# A helical minibinder on the acetolactate synthase small subunit

The binder covers a patch of the bacterial acetolactate synthase small subunit where a helix lies beside a strand and its adjoining loops. All structures and binding effects described here are computed, and none has been measured.

Target sequence: MEKADKKEYVLSLLVNNKPDVLARIAGTLGGKGYNIDSLCVDITMNPKVSKIILTTRTSKIMIGRIINALNKLLDVIRVENLSEVESIKREMILIRMNLMKETKPDLMKAIDILNCKILTFNTDHCVLQFTGSREDIDKVLSTLQPLGIDDIARTGAAALERKY

Starting binder: SDEEQKLLKQAQQLLEDMNNAKTEEERQKLIKEAKKLMKEIKKYDTEFAKLLYAFAKYILKRLKQ

Structure prediction before any mutation:
């Protein structure tokens, strides 16, 4: 019952680009015990305004409380629940692979099948880039894991409401 | 080997050039270079050379898109 009520929520926050605004958002949610699963932040076309895409896994009741708390913060202009509208979501990941003696043609075949971009290639490692949905990234990671992942870096999801 | 390291450096330069190429003329030059590199790599029968060949083939495939 309670597990069936929890799901991923994607929030889009439009904020004034002030020194303290991100700290206040993180502090408010952390102080209330809400977990932030991912956070993607950058300026908009207006350099005085930033957009924050925040994801969390919680209940429908709790997301409402989260949205209310965020809307009360100074310099938060707007909070949108992108999980309640059709949206476009993408995340980028960088993956460093070990190229050991046991490195097999399997790695190059996997790179081709998964359509990963090779950014660097060296005698003992390569760095791959992949962009897609979180679901696709999870599949990429599960496929590459047995082939020798050294490290990863994920951006978190960027998201926009789907409109015209 | 020194020869394989030289081929690796050529493949790395091709990757960088492909990522920075802006014109079709540049891309066609790089296609020719990638094909030449693949022929040189094929002269070697080490596991590293097989990996280099697959890497050069990746570059060629991306250039032809």
């Amino acid at each position: 019952m309670e597990k069936a009520d929890k799901k991923e929520y994607v929030l889009s926050l439009l904020v004034n680009n002030k020194p303290d605004v991100l700290a206040r958002i993180a502090g408010t949610l952390g102080g209330k015990g809400y977990n932030i699963d991912s956070l993607c932040v950058d300026i908009t076309m207006n350099p005085k305004v930033s957009k924050i895409i925040l994801t969390t896994r919680t209940s429908k009741i709790m997301i409402g409380r989260i949205i209310n708390a965020l809307n009360k913060l100074l310099d938060v202009i707007r909070v949108e629940n992108l999980s309640e509208v059709e949206s476009i979501k993408r995340e980028m990941i960088l993956i460093r692979m070990n190229l050991m003696k046991e490195t097999k043609p399997d790695l190059m075949k996997a790179i081709d099948i998964l359509n990963c971009k090779i950014l660097t290639f060296n005698t003992d490692h390569c760095v791959l880039q992949f962009t897609g949905s979180r679901e696709d990234i999870d599949k990429v990671l599960s496929t590459l894991q047995p082939l020798g992942i050294d490290d990863i870096a994920r951006t978190g999801a960027a998201a926009l409401e789907r409109k015209y | 080997s020194d020869e394989e390291q030289k081929l690796l450096k050529q493949a790395q330069q091709l990757l960088e050039d492909m990522n920075n190429a802006k014109t079709e003329e540049e891309r066609q030059k790089l296609i020719k270079e990638a094909k030449k590199l693949m022929k040189e790599i094929k002269k070697y029968d080490t596991e590293f050379a097989k990996l280099l060949y697959a890497f050069a083939k990746y570059i060629l495939k991306r250039l032809k898109q």

The 65-residue binder meets this surface with helices 1 and 3. Below, residues numbered 99 and above belong to the target, and lower numbers to the binder. Each variant is built on, and compared with, the best design so far, the incumbent.

## The strand edge and its hydrophobic flank

The first variant is Tyr58→Asp. On helix 3, Tyr58 rests against target Ile111, Lys117 and Ile118 and hydrogen-bonds to the Ile118 backbone. Predicted affinity falls, and no reliable pose emerges. A short carboxylate probably can neither cover the isoleucines nor reach the strand.

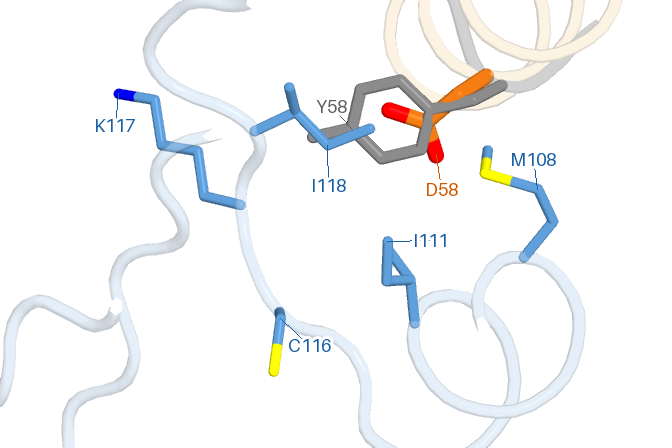
Tyr58→Asp near target Ile111 and Ile118, with the old side chain gray, the new one orange and target residues blue. Here and below, any dashes link polar atoms that lie close in one sampled model; the text follows the consensus of the predictions, so the two can differ.

Gln12→Glu/Tyr58→Trp changes that tyrosine along with a helix 1 glutamine that hydrogen-bonds to the target's Phe121 backbone. The pair is disfavored by the calculation, and its placement is uncertain. Glutamate lacks the amide's hydrogen-bond donor and tryptophan lacks the hydroxyl, so either could be responsible.

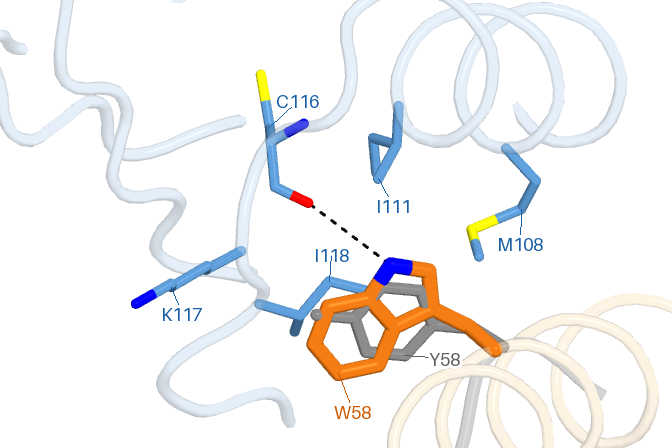
Tyr58→Trp beside target Ile111, Lys117 and Ile118.

Leu8→Gln/Tyr58→Asp combines the aspartate with a change to a helix 1 leucine lying on target Phe121. The modelled interface deteriorates, with no dependable docking. Asp58 is already unfavorable alone, so this says little about Gln8.

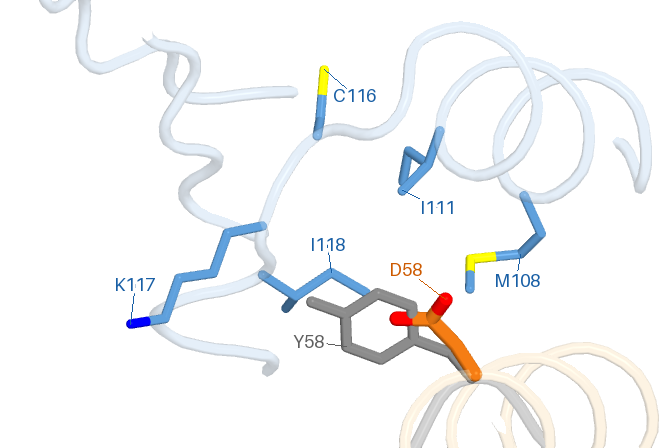
Tyr58→Asp, overlaid on the earlier pose, near target Ile111 and Ile118.

Leu15→Glu/Leu51→Lys replaces a leucine on each helix: Leu15 touches target Ile118 and Thr120, and Leu51 touches Met108 and Phe121. Predicted affinity falls sharply, and the binder finds no clear position. Putting charges against this largely nonpolar surface likely costs both packing and hydration.

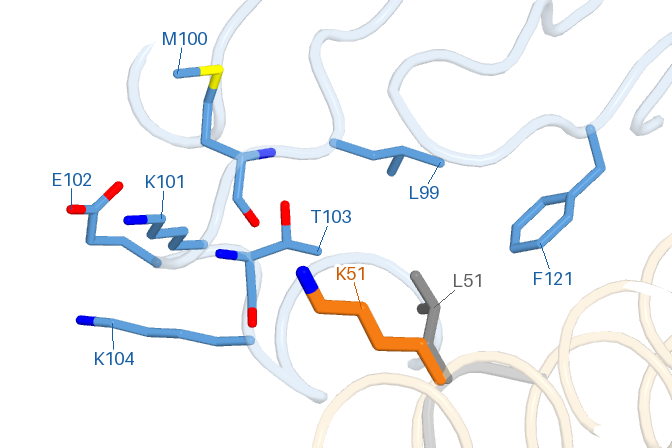
Leu51→Lys, overlaid on the earlier pose, among target Leu99, Lys104 and Phe121.

## The two ends of the site

Leu8→Phe/Lys61→Met alters the leucine on target Phe121 and a helix 3 lysine that forms a salt bridge with Asp112. Predicted binding is essentially unchanged, and the starting design stays. Phe8 spreads across Phe121, Asn122 and Thr123, while Met61 makes no lasting contact. Binder Gln12 and Leu15 gain packing on Phe121, and Asn19 on Lys117, but Leu51 leaves Met108 and Phe121. The gains and losses may cancel.

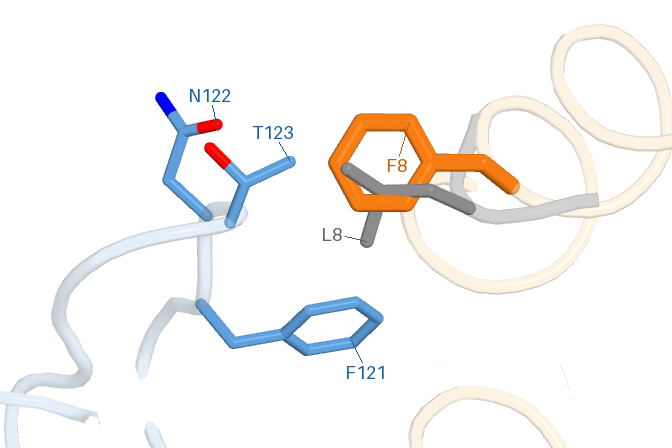
Leu8→Phe beside target Phe121, Asn122 and Thr123.

Gln12→Leu changes only the glutamine bonded to the target's Phe121 backbone. It is computed to be unfavorable and gives no trustworthy pose. Leucine's side chain cannot hydrogen-bond, which suggests that the polar link matters.

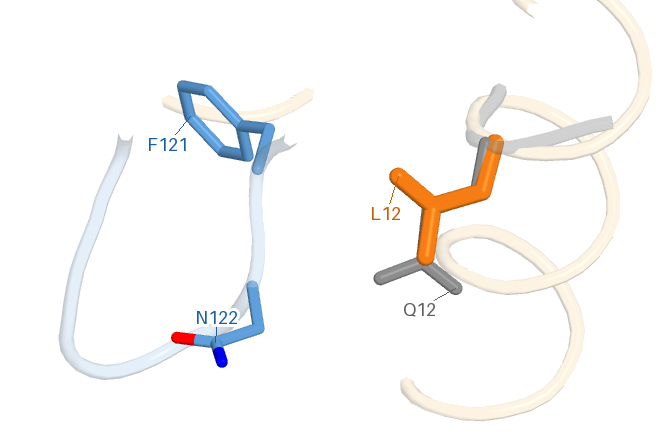
Gln12→Leu next to target Phe121 and Asn122.

Lys61→Tyr replaces the partner of target Asp112. This is predicted to impair binding, leaving the arrangement unresolved. The lost charge is a plausible cause, but the Met61 variant loses it without a net penalty. Perhaps Phe8 compensates there, or a ring fits poorly here.

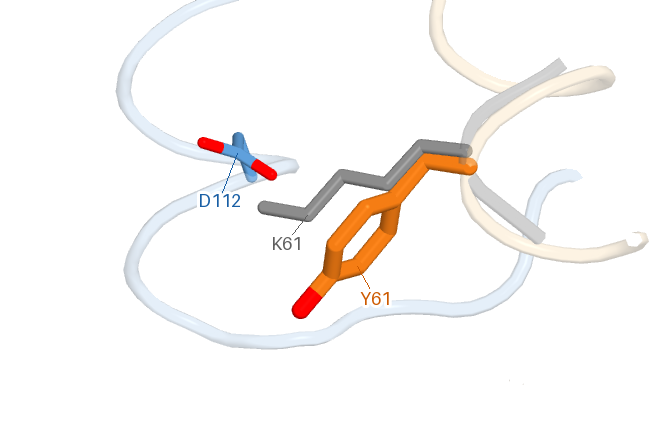
Lys61→Tyr facing target Asp112.

## Around Met108, Ile118 and Phe121

Leu15→Tyr/Ala54→Leu enlarges the leucine on target Ile118 and Thr120 and the helix 3 alanine on Met108. Predicted affinity drops, and no convincing complex forms. Tyr15 might crowd the strand, or leucine might be the wrong shape at 54, but the two effects cannot be separated.

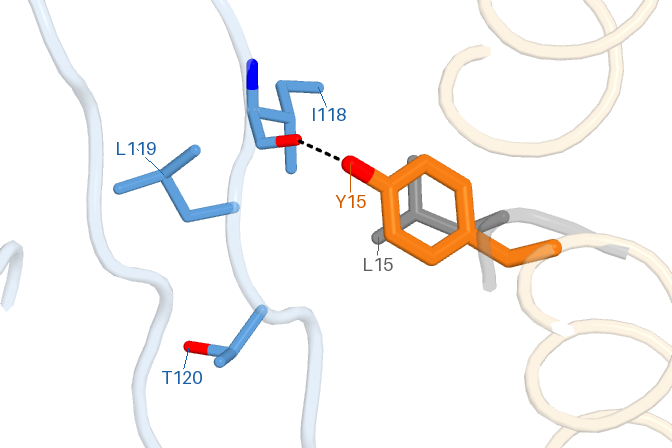
Leu15→Tyr against target Ile118, Leu119 and Thr120.

Phe55→Asn removes a helix 3 ring that contacts target Ile118 and Phe121. The calculation disfavors it and cannot place the binder reliably. A small amide is presumably a poor match for these hydrophobic neighbors.

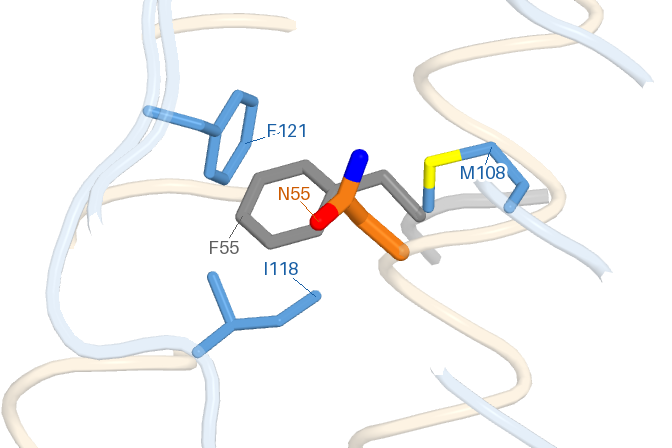
Phe55→Asn among target Met108, Ile118 and Phe121.

Leu52→Gln/Phe55→Tyr adds a hydroxyl to that ring and replaces a nearby leucine with no stable target contact. The modelled interface deteriorates, and the pose is doubtful. Both substitutions add polarity near a greasy patch, which may be the cost.

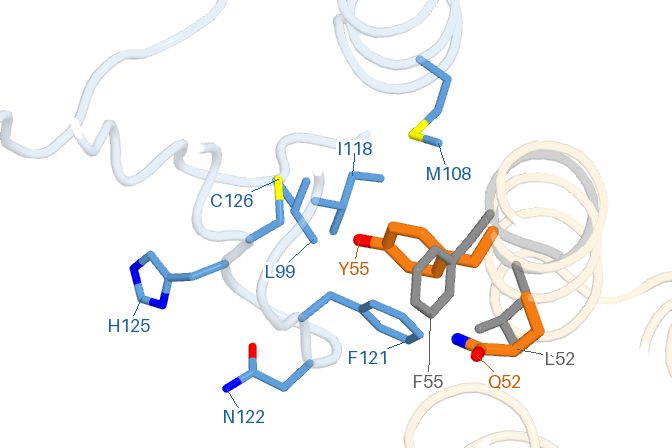
Leu52→Gln/Phe55→Tyr near target Leu99, Met108, Ile118 and Phe121.

Gln12→Arg/Ala54→Tyr lengthens the residue bonded to the target's Phe121 backbone and the one touching Met108. Predicted affinity rises, making this the incumbent. Arg12 keeps the hydrogen bond and also lies against Phe121, while Tyr54 packs on Met108 and bonds to its backbone. Binder Leu15 gains Phe121 and Phe55 gains Leu99 and Met108, although Leu51 loses Met108 and Phe121. Broader coverage probably helps, but neither substitution can take sole credit.

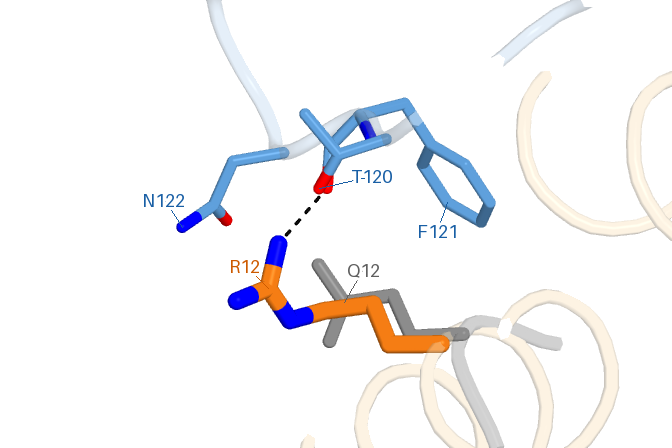
Gln12→Arg beside target Thr120, Phe121 and Asn122.

Phe55→Ile shrinks a side chain that now touches target Leu99, Met108, Ile118 and Phe121. The modelled interface improves, and Ile55 is carried forward. It contacts only Phe121, but binder Leu51 and Leu52 now settle on that ring too, and Glu47 reaches Lys101. A compact hydrophobe seems to let the rest of helix 3 seat better.

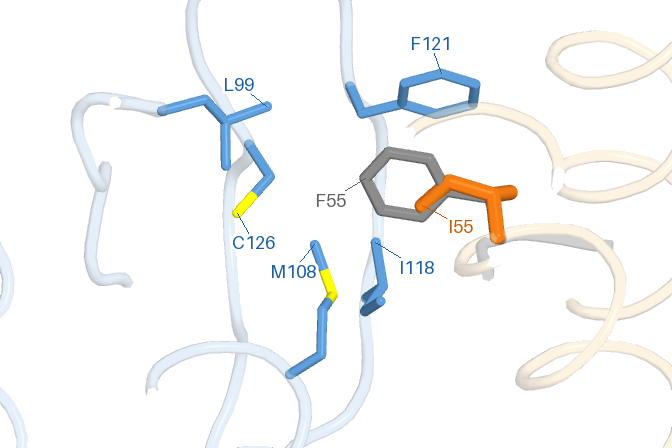
Phe55→Ile among target Leu99, Met108, Ile118 and Phe121.

## The polar rim and the Phe121 backbone

Asn19→Glu/Glu47→Trp changes two edge residues. Asn19, on helix 1, lies against target Lys117 and hydrogen-bonds to the Ile118 backbone, while Glu47 touches Lys101. Predicted affinity falls steeply. Glu19 forms a salt bridge with Lys117 but loses the backbone bond, and Trp47 still touches Lys101. Binder Leu15 loses Ile118 and Leu51 loses Phe121. The new ion pair apparently cannot offset these losses and the removal of an acid near the target's lysines.

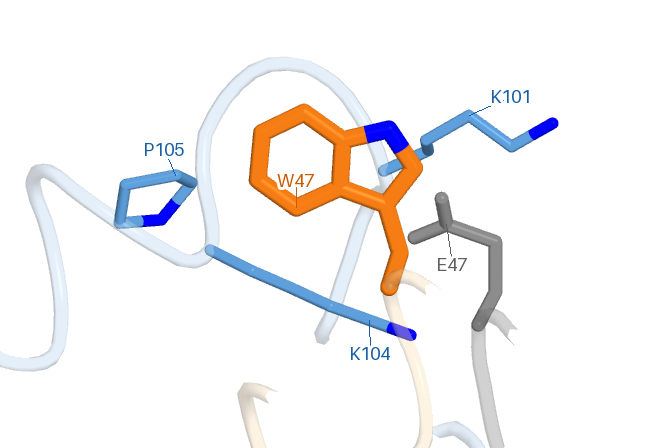
Glu47→Trp near target Lys101, Lys104 and Pro105.

Leu8→Ala/Arg12→Lys shortens two residues resting on target Phe121, the second also bonded to its backbone. The pair is computed to be unfavorable. Lys12 preserves both interactions, whereas Ala8 only grazes the ring. Thinner cover on Phe121 is a likely cause, despite a new salt bridge from binder Glu47 to Lys104 and packing of Arg62 on Asn115.

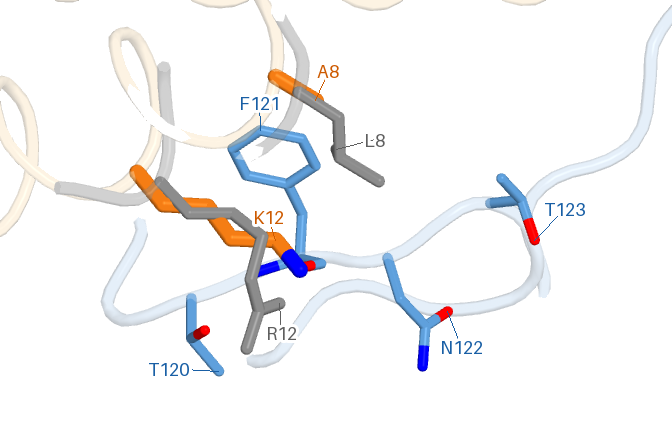
Leu8→Ala/Arg12→Lys along target Thr120 through Thr123.

Glu47→Gln/Arg62→Ile neutralizes the acid beside target Lys101 and replaces a helix 3 arginine that hydrogen-bonds to Asn115 and the Cys116 backbone. The calculation strongly disfavors it. Gln47 still touches Lys101, but Ile62 has no persistent contact, and binder Asn19 stops packing on Lys117. Releasing the target loop probably hurts, and the missing negative charge may contribute.

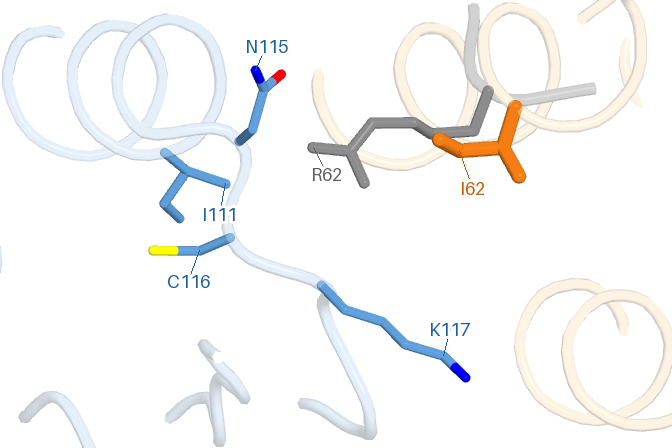
Arg62→Ile near target Asn115, Cys116 and Lys117.

Asn19→Lys/Lys61→Tyr replaces the asparagine at target Lys117 and Ile118 and the lysine paired with Asp112. It is predicted to impair binding severely, and no credible pose remains. Tyr61 is unfavorable alone on the starting design, and Lys19 may add repulsion from Lys117 while sacrificing the backbone bond.

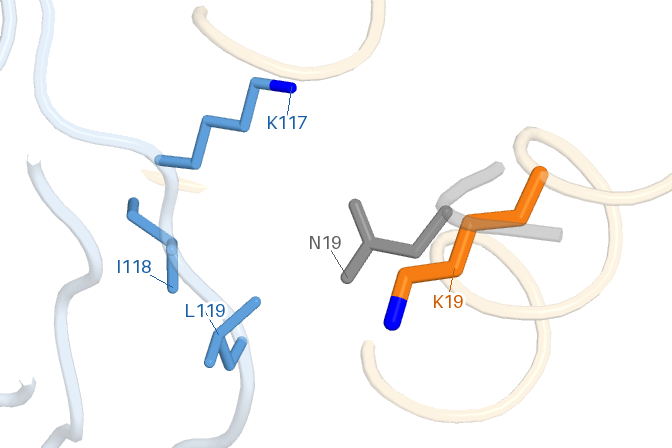
Asn19→Lys beside target Lys117, Ile118 and Leu119.

## The Phe121 ring and Thr123

Arg12→Gln/Ile55→Ser changes two residues packed on target Phe121, restoring the original glutamine at its backbone. The modelled interface deteriorates badly, with no settled binding mode. Since glutamine makes that bond in the starting design, suspicion falls on serine, which is small and polar for this spot.

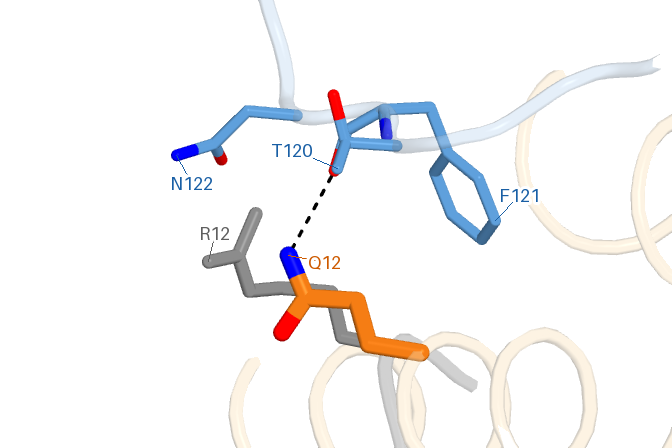
Arg12→Gln near target Thr120, Phe121 and Asn122.

Arg12→Gln/Phe48→Gln pairs the same reversion at target Phe121 with replacement of a helix 3 ring touching Thr123. The calculation favors it, and it becomes the incumbent. Gln12 retains both the bond and the packing, Gln48 hardly meets Thr123, and binder Glu47 gains a salt bridge with Lys104. Removing the ring may let this end of the helix adjust, although neither substitution is tested alone.

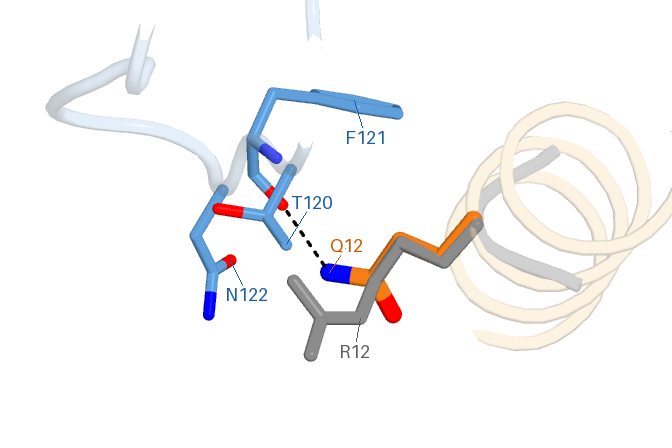
Arg12→Gln alongside target Thr120, Phe121 and Asn122.

Gln12→Trp/Ile55→Tyr puts large aromatics in place of the glutamine bonded to target Phe121 and the isoleucine packed on it. Predicted affinity falls a long way, and the docking becomes unreliable. The rings may crowd Phe121, and tryptophan may be too rigid to reproduce the backbone bond.

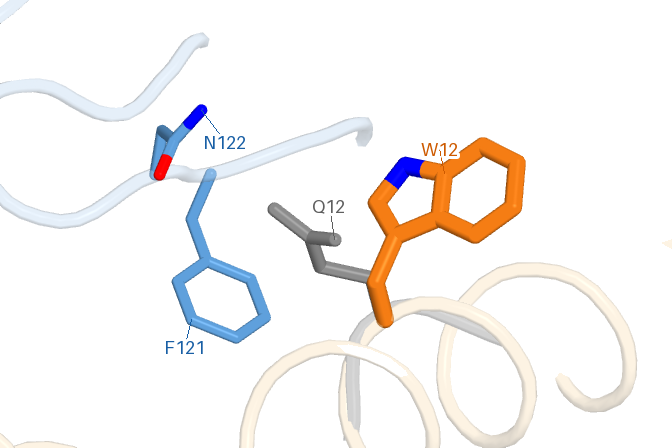
Gln12→Trp, overlaid on the earlier pose, next to target Phe121 and Asn122.

## The resulting interface

The best design carries Phe48→Gln/Ala54→Tyr/Phe55→Ile, with position 12 back to glutamine. Its predicted binding is far better than the start's, and its interface is modelled with confidence.

Final binder: SDEEQKLLKQAQQLLEDMNNAKTEEERQKLIKEAKKLMKEIKKYDTEQAKLLYYIAKYILKRLKQ

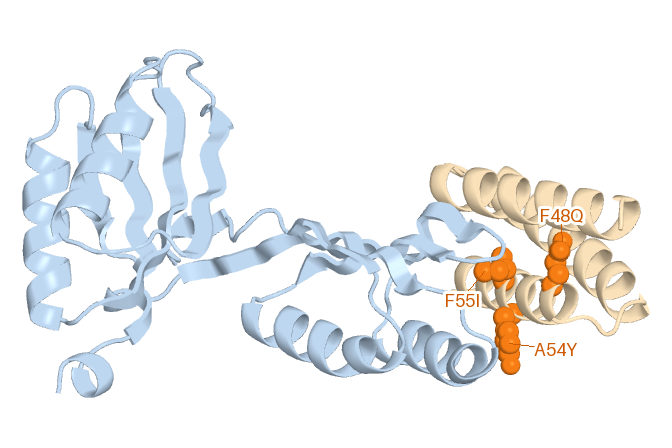
The whole complex, with the target pale blue, the binder pale orange and side chains that differ from the start as orange spheres.

## What this target wants

The predictions favor a close hydrophobic collar around target Phe121, supplied by binder Leu8, Ala11, Leu15, Leu51, Leu52 and Ile55. Position 55 has the clearest preference, with isoleucine beating phenylalanine and every variant carrying a polar group there losing ground. Tyr54 covers target Pro105 and Met108, while position 48 does not appear to need a ring.

Along the target strand, the calculations favor side chains that hydrogen-bond to the backbone: a flexible donor such as glutamine or arginine at 12 for Phe121, and Asn19 and Tyr58 for Ile118. Tyr58 also covers Ile111. At the rim, they favor keeping Glu47 by target Lys101 and Lys104, Lys61 by Asp112, and Arg62 by Asn115 and Cys116, though most of that evidence comes from paired substitutions.

The changes to avoid, on these predictions, are charges at 15 and 51, shrinking Leu8, large rings at 12 or 61, and giving up a backbone hydrogen bond for extra bulk or a surface salt bridge.